The binder covers a mostly helical surface of its target, a phosphopantetheine-binding protein from Betaproteobacteria, shown here as what may be a single domain. An oily patch lies beside a cluster of acidic side chains.

Target sequence: MADTLEQLAQRIGMPVGELGSIRDGIVAMMVQVKPSLAQKTVELDTSFQDLGIDSMTLISIVFEVEEFFRIDIVGRHLDAVRTLGETVITVATLVVEKRGAQVNA

The starting design is an 86-residue minibinder: SEGLRLVKKGERHANLFFSELEKDLAGKSLEAQIEIYDQYFDALSNVVDRIGAAVEAYPDVADKAGVMADIAERLYEVKERFILSQ

Here is the predicted structure of the unmutated complex.
Amino acid sequence: MADTLEQLAQRIGMPVGELGSIRDGIVAMMVQVKPSLAQKTVELDTSFQDLGIDSMTLISIVFEVEEFFRIDIVGRHLDAVRTLGETVITVATLVVEKRGAQVNA
Amino acid sequence: SEGLRLVKKGERHANLFFSELEKDLAGKSLEAQIEIYDQYFDALSNVVDRIGAAVEAYPDVADKAGVMADIAERLYEVKERFILSQ
Repeated sequence: MADTLEQLAQRIGMPVGELGSIRDGIVAMMVQVKPSLAQKTVELDTSFQDLGIDSMTLISIVFEVEEFFRIDIVGRHLDAVRTLGETVITVATLVVEKRGAQVNA
Repeated sequence: SEGLRLVKKGERHANLFFSELEKDLAGKSLEAQIEIYDQYFDALSNVVDRIGAAVEAYPDVADKAGVMADIAERLYEVKERFILSQ
């Protein structure tokens, strides 16, 4: 995923400021679970494996992200969250779906 | 309901943690197994606490308190298994 935050926001149909807040929220939850990440540069294409995030840590991060955004990643999307960018896309998609899901359900 | 969503979410996370716990314990010395178990115990205790909060907050899932006991029992069974295998 090499796209800019603005390009992702346009494709998702979300204001870039809001997508930026989602990214920042995800990073905050990552740092909460693994504080050493505060000292690392995390780009959208950075893999969690390269950050030293093991399976237990990833599950813990996903749990915190789900609580923060009130979404369900584990039930549908666990295999899609291997980088920050994939996680941002997943969370933003679920937030948009949540807004419209009652109309289409 | 919101209560049911939170309880089911906690159950799914507990199952994932138990699956990873079993993988991480495999092939380790007892000393390493105790250290690994303690980390997962803390993570699963947080899950139990969140399920407990949902059970307390939402009357329609008050009867799901047994899920917390099931997780606690499973934690004990895992510990007993690797202790006895030594």

Its first two helices cover the target's Met56, Ile59, Phe63 and Val74 and reach the acidic Glu64, Glu66, Glu67 and Asp72. All structures and binding outcomes here are computed predictions, not measurements. Each mutant is made from, and compared with, the working design, the best so far.

Problem: What happens with tyrosine in place of the binder's Phe17 and arginine in place of Lys79?

Solution: Predicted binding is improved, and both changes enter the working design. On helix 1, Tyr17 keeps phenylalanine's packing against the target's Met56 and Ile59 and adds a hydrogen bond to Ser60. Position 79, on helix 3, makes no lasting contact either way. The new hydroxyl is the likelier cause, though it is not tested alone.

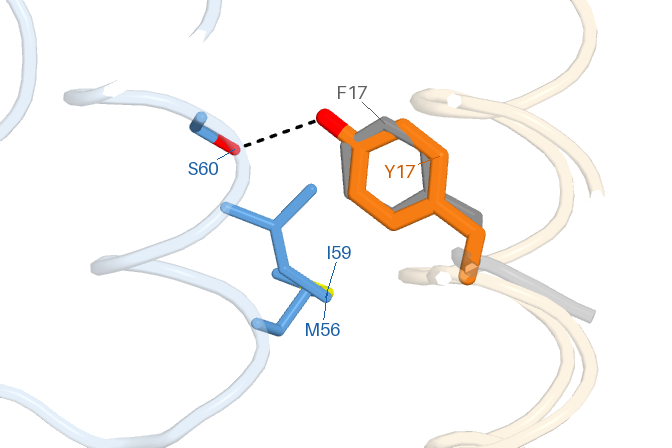
Tyrosine in place of Phe17 near the target's Met56, Ile59 and Ser60, with the old side chain gray, the new orange and target residues blue. These views use one predicted model apiece and draw its polar contacts as dashes; a bond that most other predictions lack is treated as absent in the text.

Problem: How does the binder fare with aspartate in place of Glu20 and asparagine in place of Arg50?

Solution: The pair is predicted to be severely damaging. Glu20, on helix 1, lies against the target's Ser55 and Ile59, while Arg50, on helix 2, rests on Phe63 and forms a salt bridge with Glu67. The shorter replacements may fall short of these partners, but the mutant has no reliable placement to inspect.

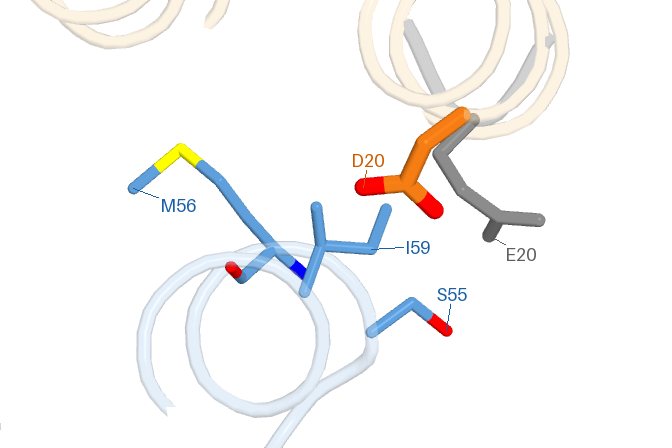
Aspartate in place of Glu20, overlaid on the earlier pose, near the target's Ser55, Met56 and Ile59.

Problem: What follows from tyrosine in place of Lys9 and alanine in place of Tyr17?

Solution: Predicted binding is sharply reduced, and the binder's position becomes uncertain. Tyrosine cannot reproduce the salt bridges from Lys9, on helix 1, to the target's Glu66 and Glu67. Alanine lacks the ring and hydroxyl that meet Met56, Ile59 and Ser60. Either loss could be responsible.

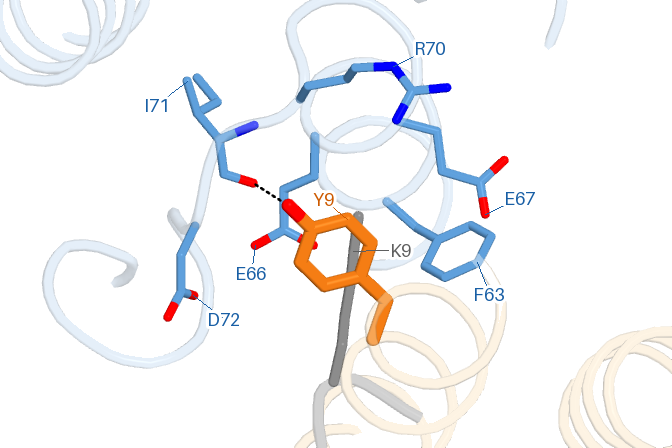
Tyrosine in place of Lys9 near the target's Phe63, Glu66 and Glu67.

Problem: What does tyrosine in place of Gln39 do?

Solution: It is predicted to impair binding. Both side chains lean from helix 2 onto the target's Met56, so the ring gains no new partner. The contacts do not explain the decline.

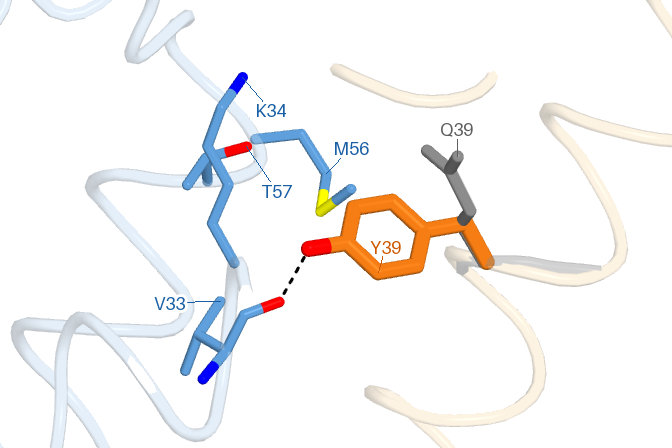
Tyrosine in place of Gln39, with the old binder overlaid on the new pose, near the target's Met56 and Thr57.

Problem: What is the effect of phenylalanine in place of Tyr40?

Solution: The change is predicted to be harmful. This helix 2 position still touches the target's Met56, and the binder's Gln39 gains a hydrogen bond to Thr57. The missing hydroxyl seems to matter, although no lost contact shows why.

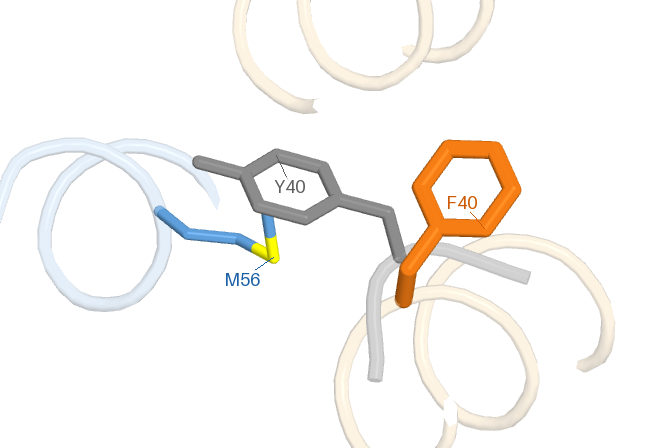
Phenylalanine in place of Tyr40 beside the target's Met56.

Problem: What comes of valine in place of Leu16 and glutamine in place of Arg50?

Solution: Together they are predicted to destabilize the complex. On helix 1, valine keeps the target's Ile59 and Val74 but trades Leu78 for Phe63. Gln50 gives up arginine's contact with Phe63 and its salt bridge to Glu67. Elsewhere, the target's Glu66 loses packing with Lys9 and a hydrogen bond with His13, while gaining a salt bridge with Arg12, and the binder's Tyr17 reaches Phe63. Lost reach and charge plausibly outweigh the gains.

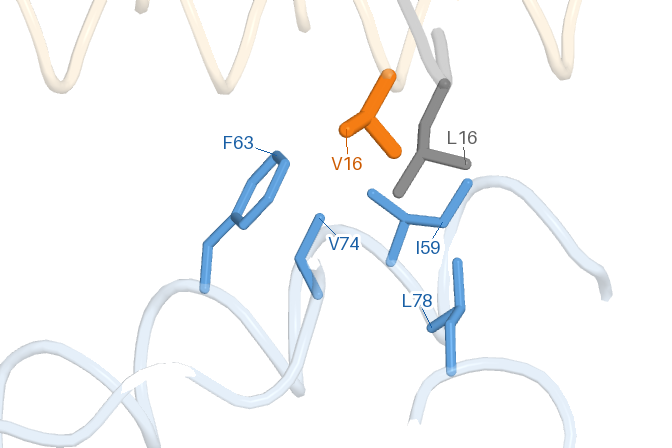
Valine in place of Leu16 among the target's Ile59, Phe63, Val74 and Leu78.

Problem: How does lysine in place of Glu20 compare?

Solution: Predicted binding is reduced. Lysine still meets the target's Ile59 but no longer touches Ser55. Glutamate may combine the length and hydrogen-bond acceptor suited to that serine, and a positive charge may be unwelcome at the start of the target's helix.

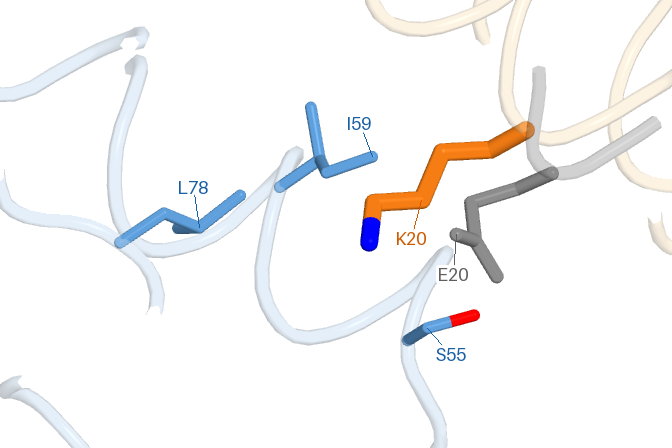
Lysine in place of Glu20 near the target's Ser55, Ile59 and Leu78.

Problem: What about histidine in place of Tyr17?

Solution: This is predicted to be damaging. The smaller ring retains contact with the target's Met56 and Ile59, but the hydrogen bond to Ser60 disappears, suggesting that tyrosine's longer reach matters.

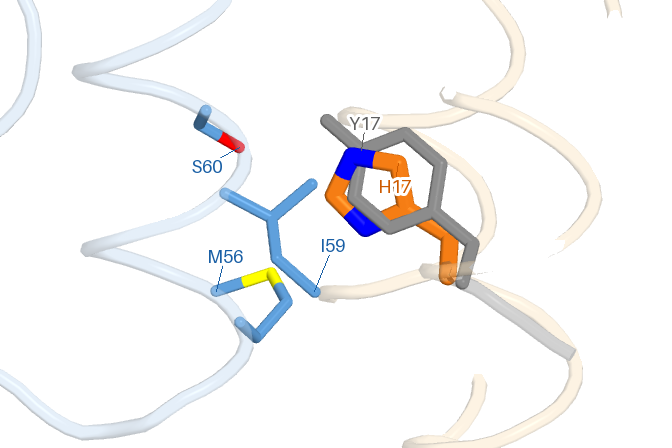
Histidine in place of Tyr17 near the target's Met56, Ile59 and Ser60.

Problem: What happens with tyrosine in place of His13?

Solution: The change is predicted to stabilize the complex and joins the working design. From helix 1, histidine touches the target's Phe63 and Val74 and hydrogen-bonds to Glu66. Tyrosine preserves all this while also packing against Ile59, Val62 and Glu66. It probably fills the oily patch better while still satisfying the acidic rim.

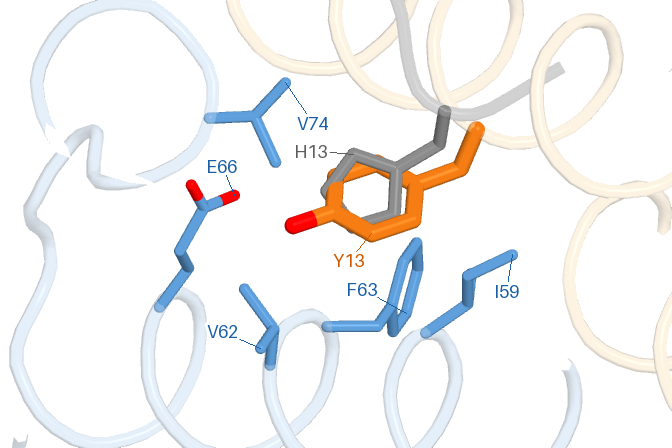
Tyrosine in place of His13 among the target's Ile59, Val62, Phe63, Glu66 and Val74.

Problem: What does glutamate in place of Met68 do?

Solution: It is predicted to be tolerated, with no real gain, so Met68 stays. Neither side chain at this helix 3 position keeps contact with the target, which probably explains why the added charge matters little.

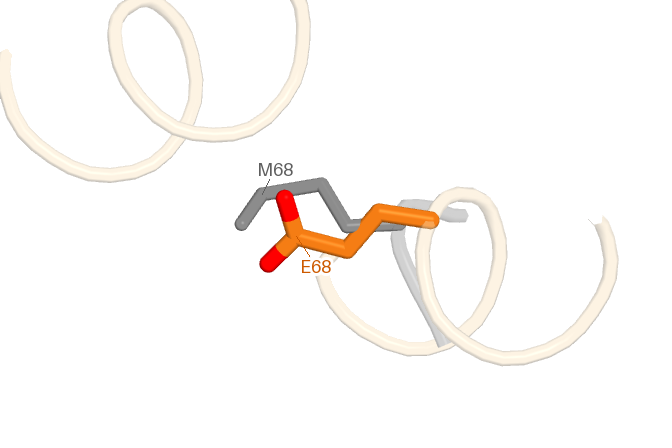
Glutamate in place of Met68, with no target residue close enough to draw.

Problem: How does the binder fare with methionine in place of Arg12 and tryptophan in place of Tyr40?

Solution: The pair is predicted to impair binding greatly. On helix 1, methionine retains the target's Val74 but loses arginine's salt bridges to Glu66 and Asp72. Trp40 still touches Met56. The binder's Arg5 and Lys9 now pair with Asp72, and Lys9 hydrogen-bonds to the Ile71 backbone, apparently without compensating. The lost charge is a reasonable suspect, but tryptophan may contribute.

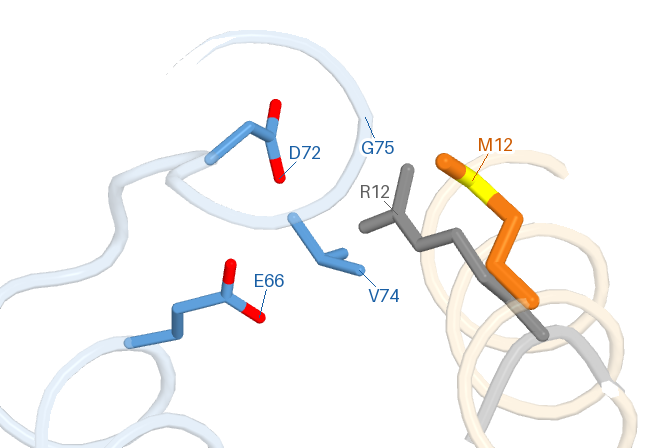
Methionine in place of Arg12 near the target's Glu66, Asp72 and Val74.

Problem: What follows from isoleucine in place of Val61?

Solution: Predicted binding is essentially unchanged, and the working design keeps valine. This conservative swap lies in a binder loop, where neither residue steadily touches the target.

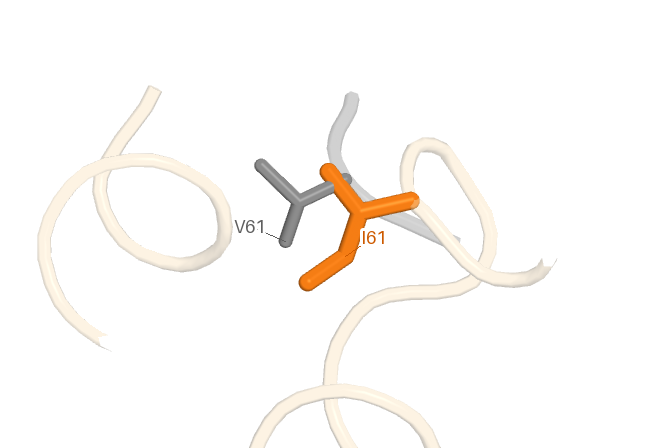
Isoleucine in place of Val61, with no target residue near enough to show.

Problem: What comes of valine in place of Tyr17 and glutamine in place of Asn46?

Solution: The combination is predicted to be very harmful, leaving no trustworthy pose. Asn46, on helix 2, only grazes the target's Phe63 and Glu64, whereas Tyr17 engages Met56, Ile59 and Ser60. Losing the ring is the likelier cause, in line with the alanine mutant, though both carry a second change.

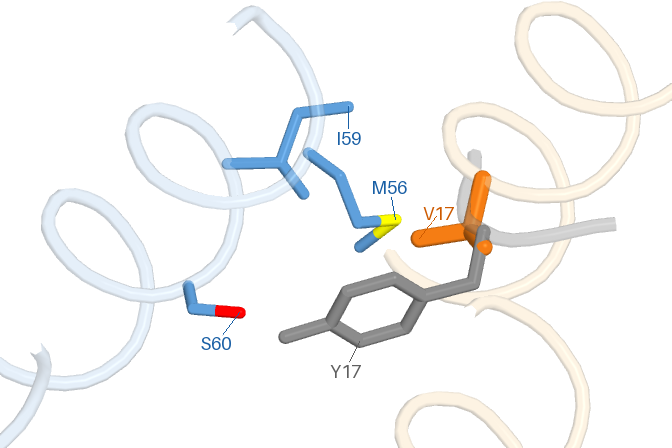
Valine in place of Tyr17 near the target's Met56, Ile59 and Ser60.

Problem: What is the effect of tryptophan in place of Tyr13 and glutamate in place of Gln39?

Solution: Predicted binding is reduced. Tryptophan keeps the hydrogen bond to the target's Glu66 and most of the packing, but loses Val74. Glu39 still touches Met56. The bulkier ring may fit less well, or the new charge may suit this acidic target poorly.

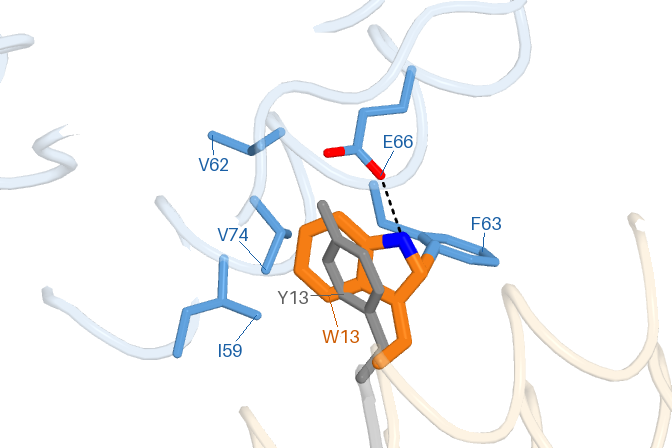
Tryptophan in place of Tyr13 among the target's Ile59, Val62, Phe63, Glu66 and Val74.

Problem: What happens with proline in place of Arg5 and tyrosine in place of Phe82?

Solution: The pair is predicted to be advantageous, and both are carried forward. Arg5, in a binder loop, sits near the target's likewise positive Arg70, while proline makes no lasting contact. Position 82, on helix 3, has no steady target partner before or after. Relief of repulsion is a plausible reason, though neither change is isolated.

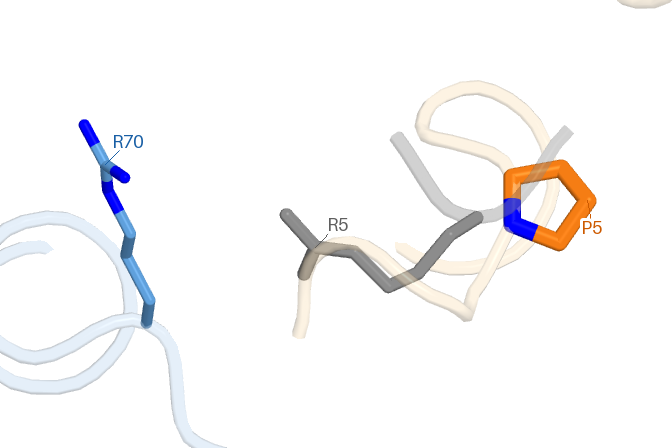
Proline in place of Arg5 near the target's Arg70.

Problem: What does phenylalanine in place of Tyr40 do in this working design?

Solution: It is again predicted to destabilize the complex. Packing on the target's Met56 persists and Gln39 again bonds to Thr57, but the binder's Asn46 loses its hydrogen bond to Glu64. The hydroxyl may help position helix 2 indirectly.

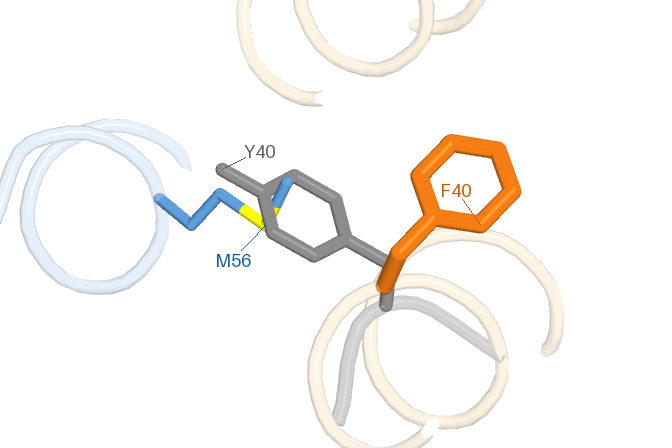
Phenylalanine in place of Tyr40 next to the target's Met56.

The best design overall carries Pro5, Tyr13, Tyr17, Arg79 and Tyr82. It is predicted to bind far better than the starting design, with a confidently modelled interface.

Final sequence: SEGLPLVKKGERYANLYFSELEKDLAGKSLEAQIEIYDQYFDALSNVVDRIGAAVEAYPDVADKAGVMADIAERLYEVRERYILSQ

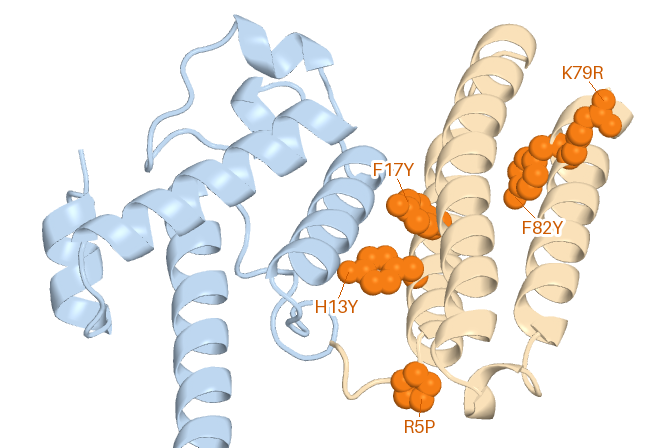
The final complex, with the target pale blue, the binder pale orange and side chains that differ from the start as orange spheres.

For this target, the predictions favor a binder that covers the oily patch and hydrogen-bonds to its edges. Tyrosines at binder positions 13 and 17 do both, sharing the target's Ile59 and bonding to Glu66 and Ser60, respectively. Leu16 reaches the target's Val74 and Leu78, Glu20 meets Ser55, and Gln39 and Tyr40 lie against Met56. Long, positive side chains at binder positions 9, 12 and 50 appear to suit the acidic rim, although their replacements all come with other changes.

The predictions disfavor smaller residues at binder position 17, lysine at 20, tyrosine at 39 and phenylalanine at 40. More tentatively, they argue against tryptophan at 13, shortened side chains at 16, 20 and 50, removing the positive charges that face the rim, and placing one beside the target's Arg70.